Residue replacements in a minibinder against FlgB

The target is flagellar basal body rod protein FlgB from Planctomycetota.

Target sequence: MATFIKGMLDGGALPVLERYTQFTAERHKVLTHNIANFSTPFFKPRDLSIGDFQATLADAVDKRRKQVNPTGGPLRVGNTQQVTFGKDGMTTYAEQTNENILFHDQNNRDLERTMQKLAENTLSHNMGIELLKNQFDLLRTAIRERM

Starting binder: SHRLMELLDETIRAVEDELGEPAEVEITPHDDRIFAALYFEDGTRVFIYIPREEDNGKIYYVVLVVHVDPDNDVITLTIVIDDNGILLVILMKN

Predicted complex (target, then binder):
């Protein structure tokens, strides 16, 4: 956790922030799909673990810092059961949860929990976007000062 | 609770101004959050989630509009709202 946050705030943060923002965007799709199907008989909701993803990013940041060129080297993020990185970007494989088996019963507690997750994920996504904007603004300022 | 209900009432009125009167409204208050579901005759659903206000932070709340296109997948519109108005809008088609 601390290493992940430090990777987002220290130098070389752009590739970390890009992947974090991509993950929260993919998770948003999963959560809205769950909500849209809360009344669908036999629908089994799925999710992506943000904690597991954050741990994967922290490991990649630690490995980059141990390279010969720790500030300029690439961020090498390993694949997990839920997230695969290829030449086309990030692919996610959401896993079935045990929480919302009873959607066909119209249990509002399961819907409320999913809405809570959506709200938290959307705020995390917005934070990622704002941090990306800050990184681009810093880069723009550095370019102008070299003129 | 009292402030959260006021926000919910204002949000429901804004939805009604845009989408008309819902056929059914379900409101589920808790000590630290409010959830509401509005169901419309055309199958459109609006879900409102208002989390507990932070002591020194801003209130962020979410409105999710779910509509099923007869010939297409589900369309969702996610709106995040804070004290200054709409902060973020995400439109998706599955």
């Amino acid at each position: 956790m601390a290493t992940f946050i430090k990777g987002m705030l220290d130098g070389g943060a752009l590739p970390v922030l890009e992947r974090y923002t991509q993950f929260t965007a993919e998770r948003h799709k999963v959560l809205t799909h769950n909500i849209a199907n809360f009344s669908t008989p036999f629908f089994k909701p799925r999710d992506l673990s943000i904690g597991d993803f954050q741990a994967t990013l922290a490991d990649a940041v630690d490995k980059r810092r141990k390279q010969v060129n720790p500030t300029g080297g690439p961020l090498r993020v390993g694949n997990t059961q839920q997230v695969t990185f290829g030449k086309d970007g990030m692919t996610t494989y959401a896993e079935q949860t045990n929480e919302n088996i009873l959607f066909h019963d119209q249990n509002n507690r399961d819907l409320e929990r999913t809405m809570q997750k959506l709200a938290e994920n959307t705020l995390s996504h917005n934070m990622g976007i704002e941090l990306l904007k800050n990184q681009f603004d810093l880069l723009r300022t550095a370019i102008r000062e070299r003129m | 609770s009292h402030r959260l209900m006021e926000l919910l009432d204002e949000t429901i009125r804004a939805v009604e101004d845009e989408l008309g009167e819902p056929a059914e409204v379900e409101i589920t208050p808790h000590d630290d959050r409010i959830f509401a579901a509005l169901y419309f005759e055309d199958g459109t659903r609006v879900f409102i989630y208002i989390p507990r206000e932070e002591d020194n932070g801003k209130i962020y709340y979410v409105v999710l509009v779910v509509h099923v296109d007869p010939d297409n997948d589900v369309i969702t519109l996610t709106i995040v709202i804070d004290d200054n108005g709409i902060l973020l809008v995400i439109l998706m088609k599955n």

All structures and binding changes here are computed predictions, not measurements.

Replacing the binder's asparagine 94 with threonine is predicted to leave an equally good binder. Neither side chain at this chain end holds a steady target contact, and binder Met92 loses its contact with target His28 at no apparent cost. The starting design remains the baseline.

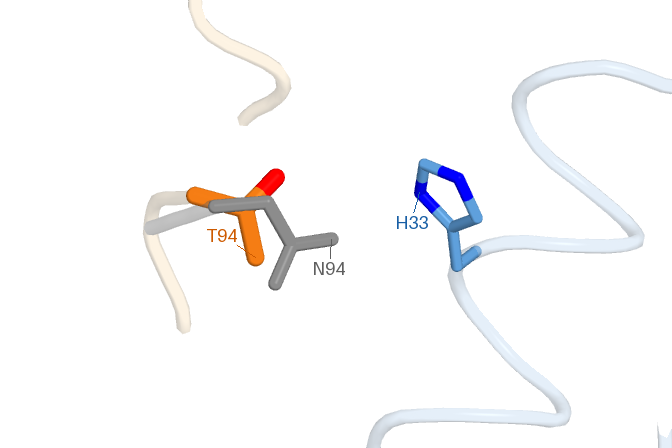
Asparagine 94 to threonine near target His33, with the old side chain gray, the new one orange and the target blue. Throughout, dashed lines are the polar contacts of just the one model drawn; the description keeps to bonds found in a majority of the models.

For the mutant with phenylalanine 35 to asparagine and leucine 64 to isoleucine, predicted affinity declines, and no reliable binding mode emerges. In the baseline, Phe35 lies against target Leu111, Glu112 and Met115, and Leu64 against target Ile35, Met115 and Leu118. A small polar side chain probably covers this greasy patch poorly, though either replacement could be responsible.

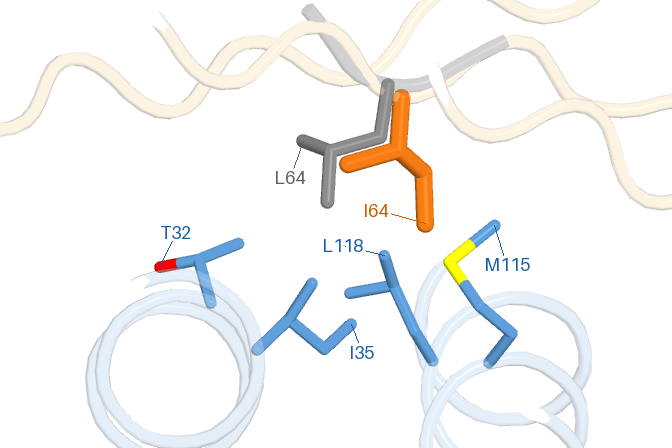
Leucine 64 to isoleucine, overlaid on the earlier pose, with target Thr32, Ile35, Met115 and Leu118.

As for phenylalanine 35 to asparagine with phenylalanine 47 to lysine, the binder ends up binding worse in the model, again without a dependable pose. Phe47 normally covers target Ile35, Leu111 and Met115, where a charge should be costly to bury. Both this mutant and the previous one carry Asn35, so the effect of Lys47 alone is unknown.

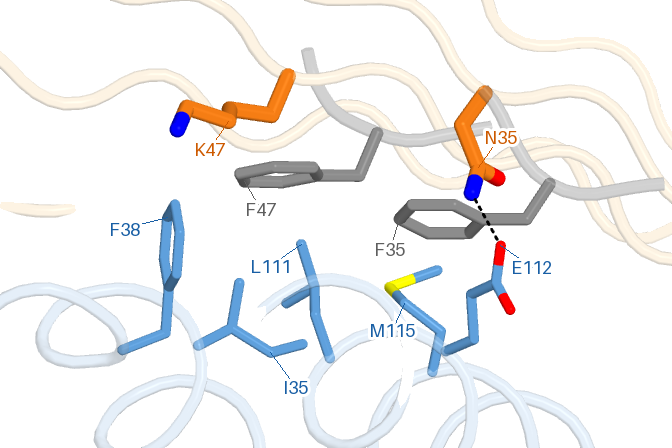
Phenylalanine 47 to lysine and phenylalanine 35 to asparagine, with target Ile35, Phe38, Leu111, Glu112 and Met115.

Against the baseline, valine 74 to methionine with isoleucine 90 to glutamine is predicted to give a far better binder. Val74 only grazed target Ala36, whereas Met74 rests against both Thr32 and Ala36. Position 90 trades packing against target His28 for a hydrogen bond to Asn126, which suits an amide. The pose also shifts, moving binder Val62 from target Ala119 to Leu123, so the gain may extend beyond either side chain. This becomes the baseline.

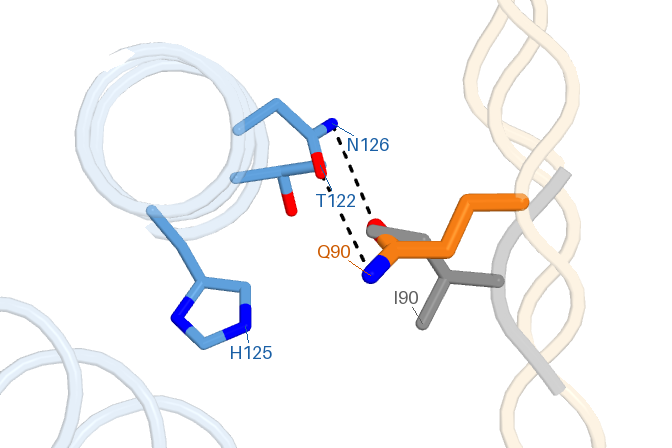
Isoleucine 90 to glutamine, with the old binder overlaid on the new pose, beside target Thr122, His125 and Asn126.

The predicted effect of glutamate 26 to threonine with leucine 88 to methionine is positive. Glu26 hydrogen-bonded to target Asn108, which Thr26 only brushes in this model, while Met88 meets target Asn126 just as leucine did. The contacts don't explain the gain. Both replacements are carried forward.

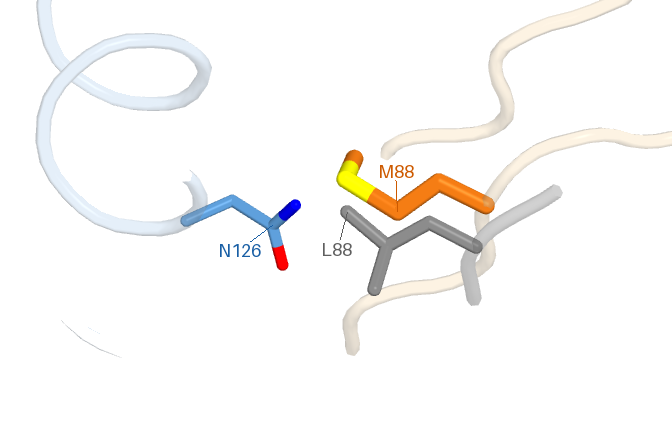
Leucine 88 to methionine beside target Asn126.

If the binder is given aspartate 9 to glutamate, it will likely bind no differently. The position is on the binder's helix, where neither acid makes lasting contact with the target, so the baseline stays.

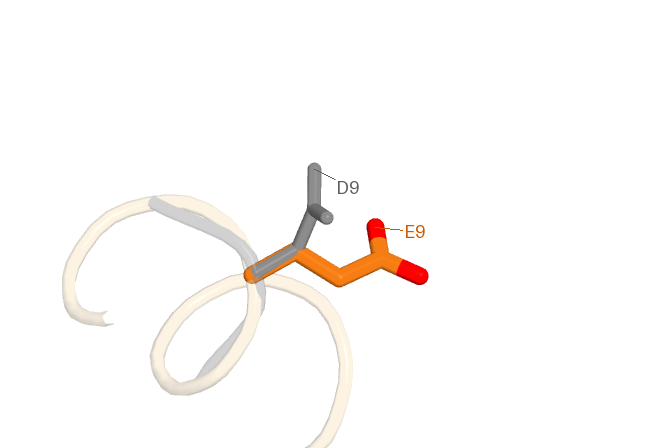
Aspartate 9 to glutamate, with no target residue close enough to draw.

Phenylalanine 35 to tyrosine with asparagine 94 to histidine leaves a much weaker binder in the prediction. Tyr35 hydrogen-bonds to the backbone of target Glu112 but loses Leu111, and the salt bridge from binder Arg33 to Glu112 disappears. Asn94, which in this baseline hydrogen-bonds to target Thr32, gives way to a histidine that bonds to His28. The tyrosine hydroxyl may pull the ring off its hydrophobic patch, although His94 could share the blame.

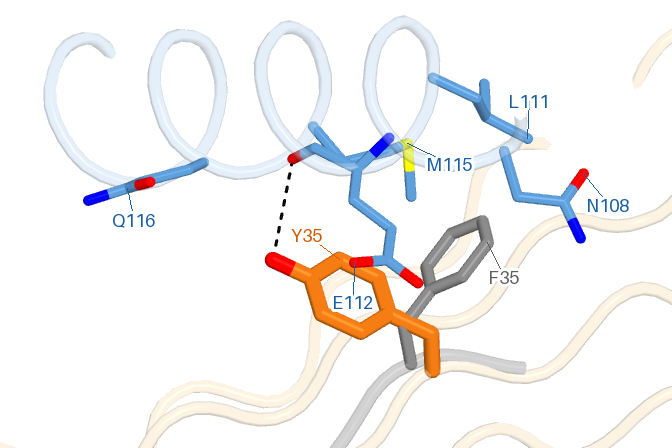
Phenylalanine 35 to tyrosine, with target Asn108, Leu111, Glu112, Met115 and Gln116.

For the methionine 74 to valine mutant, computed affinity improves. Methionine reached target Thr32, Ile35 and Ala36, while valine touches only Thr32, and binder Asn94 gains a hydrogen bond to target His28. The compact, strand-favoring valine may let this part of the sheet sit better. Since it restores the original residue, Gln90 looks like the source of their earlier joint gain. This is the new baseline.

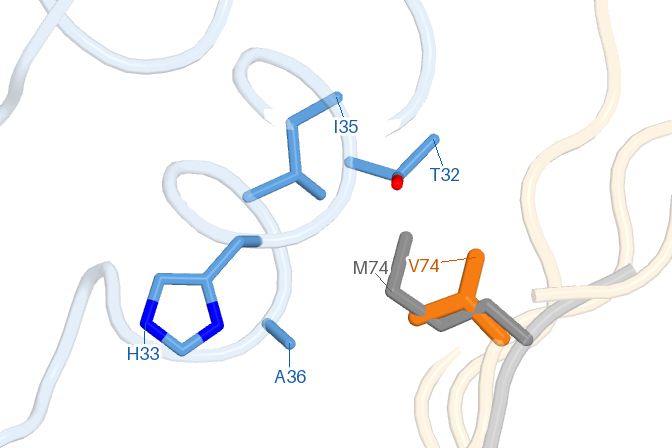
Methionine 74 to valine, with target Thr32, His33, Ile35 and Ala36.

As for arginine 33 to histidine with glutamine 90 to isoleucine, the binder is expected to bind far worse. His33 gives up the salt bridge to target Glu112 and only skims Gln116. Gln90, by now just lightly touching target Thr122, His125 and Asn126, is replaced by an isoleucine that returns to His28. The pose shifts, binder His30 loses its hydrogen bond to Glu112, and binder Phe35 leaves target Asn108 and Leu111. This fits a role for Gln90 in setting the pose, but the lost charge may matter too.

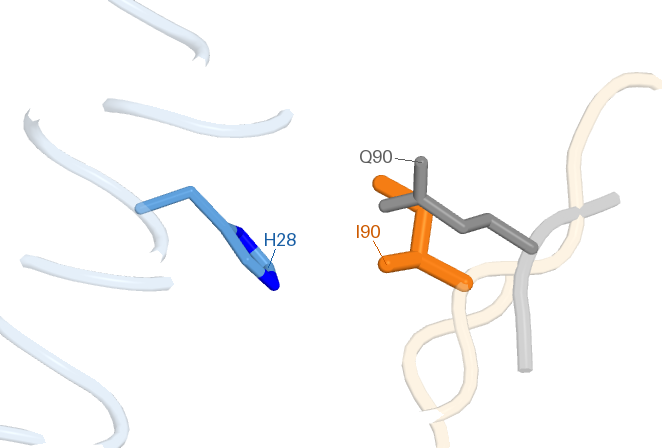
Glutamine 90 to isoleucine, with the old binder overlaid on the new pose, beside target His28.

Against the baseline, valine 74 to tyrosine with valine 80 to leucine is predicted to make a much poorer binder. Tyr74 keeps target Thr32 and hydrogen-bonds to His28, but binder Thr76 loses its own bond to that histidine and binder Asn72 leaves target Ala36. Leu80 loses valine's faint contact with target Leu123. Bulk at position 74 plausibly disturbs its neighbors, though the two replacements aren't separated.

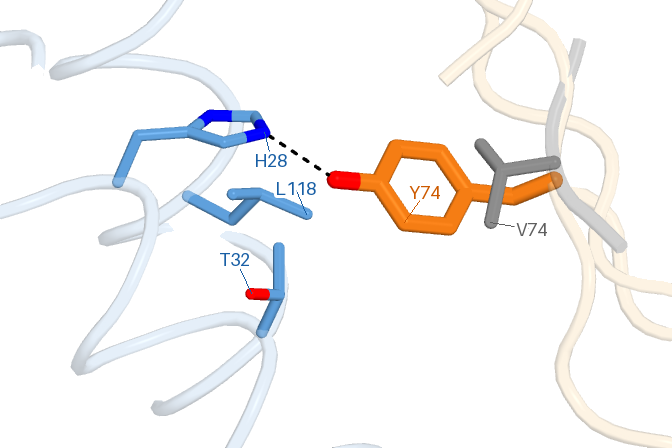
Valine 74 to tyrosine, with the old binder overlaid on the new pose, beside target His28, Thr32 and Leu118.

The modelled effect of alanine 14 to arginine with aspartate 73 to asparagine is neutral. Neither the helix position nor the strand position engages the target steadily, before or after, which probably explains why the added positive charge matters so little.

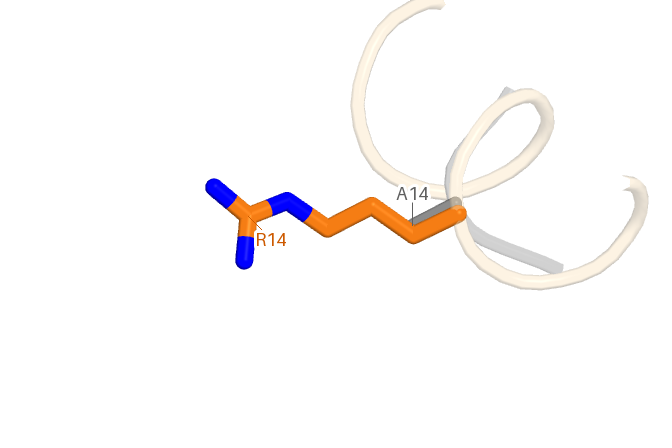
Alanine 14 to arginine, with no target residue close enough to draw.

Given arginine 45 to glutamate and glutamate 53 to lysine, the binder will likely bind about as before. Glu45 loses arginine's hydrogen bond to the backbone of target Ala36, and Lys53 comes just within reach of target Glu120, where Glu53 had no steady contact. Either both changes are minor or they cancel, and neither is kept.

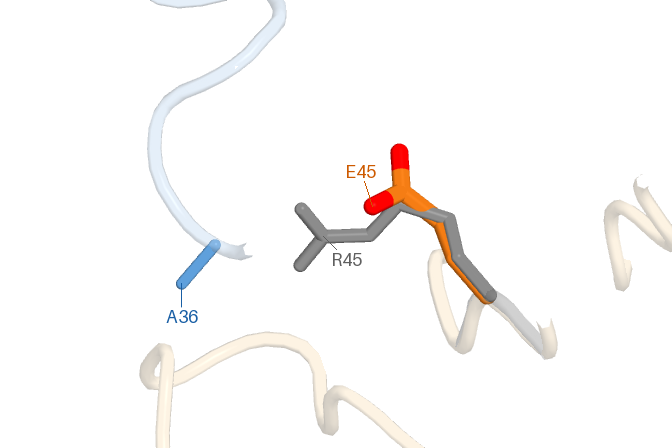
Arginine 45 to glutamate beside target Ala36.

Glutamate 53 to lysine alone leaves an equally good binder by prediction. Lys53 now forms a salt bridge with target Glu120, but an exposed ion pair often gains little over being surrounded by water. This also suggests that the Arg45 hydrogen bond is dispensable. The baseline is unchanged.

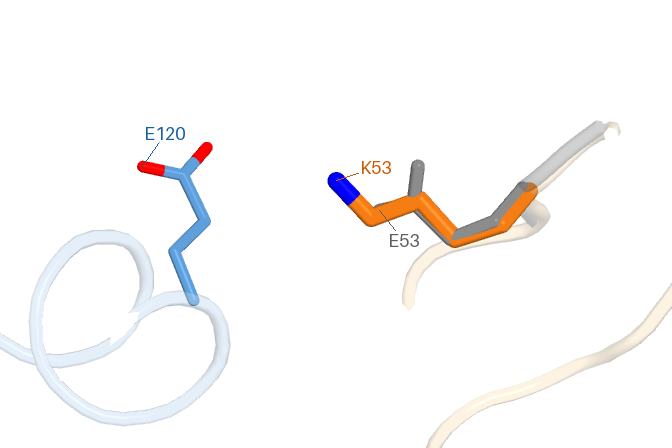
Glutamate 53 to lysine beside target Glu120.

For the mutant with threonine 26 to proline and histidine 30 to threonine, predicted affinity declines sharply, and the model cannot place the binder reliably. In the current baseline, Thr26 hydrogen-bonds to target Asn108, and the loop residue His30 both bonds to and leans against target Glu112. Proline may distort the first strand, and threonine may be too short to stand in for histidine.

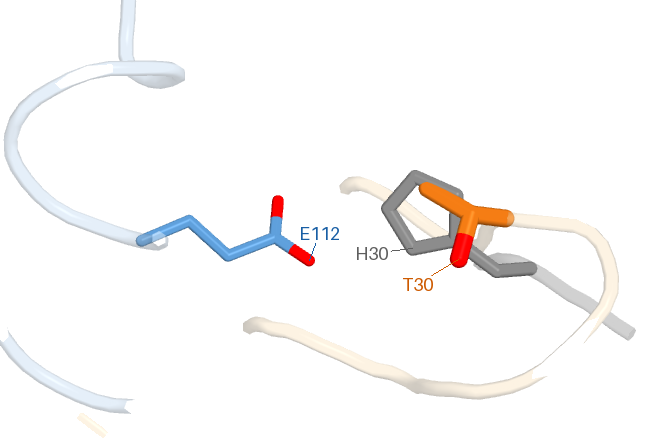
Histidine 30 to threonine, overlaid on the earlier pose, beside target Glu112.

As for valine 66 to phenylalanine with valine 74 to glycine, the binder ends up binding far worse in the model, with no trustworthy pose. Val66 sat against target Ile35 and Met115, and Val74 against target Thr32. A ring could overcrowd the first site, while glycine removes the side chain at the second and may weaken the strand.

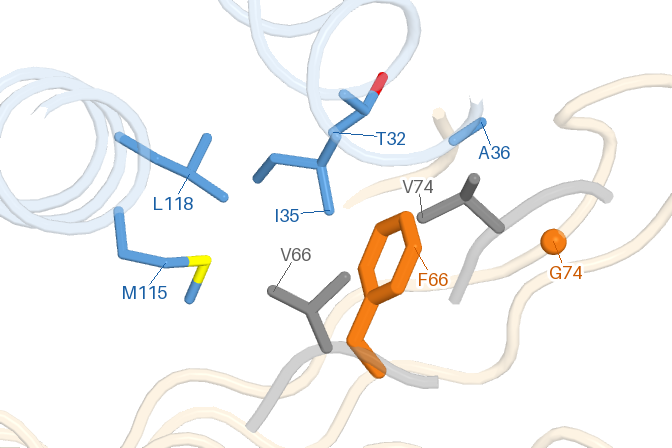
Valine 66 to phenylalanine and valine 74 to glycine, with target Thr32, Ile35, Ala36, Met115 and Leu118.

The best design carries glutamate 26 to threonine, leucine 88 to methionine and isoleucine 90 to glutamine. It has a confidently modelled interface and is predicted to bind far better than the start.

Final binder: SHRLMELLDETIRAVEDELGEPAEVTITPHDDRIFAALYFEDGTRVFIYIPREEDNGKIYYVVLVVHVDPDNDVITLTIVIDDNGILMVQLMKN

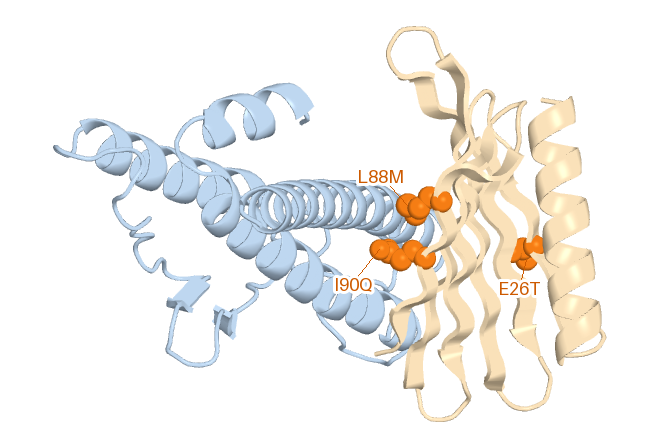
The final complex, with the target pale blue, the binder pale orange and side chains that differ from the start as orange spheres.

The predictions favor a hydrophobic sheet face across the target's helices, with binder Phe35, Phe47, Tyr49, Leu64 and Val66 covering the patch around target Ile35, Leu111, Met115, Leu118 and Ala119. At the rim, they favor polar binder residues: His30 and Arg33 at target Glu112, Thr26 at Asn108, and Thr76 and Asn94 at His28. They also favor binder Gln90 and Met88 near target Asn126, and a compact valine at binder position 74 against target Thr32.

The designs to avoid, according to the model, have polar groups at binder positions 35 or 47, a ring at 66 or 74, glycine at 74, proline at 26, or no His30 or Arg33, although all that evidence comes from paired replacements. The replacements tried at binder positions 9, 14, 45, 53 and 73 make little predicted difference, and an extra hydrogen bond or salt bridge is no guarantee of a gain.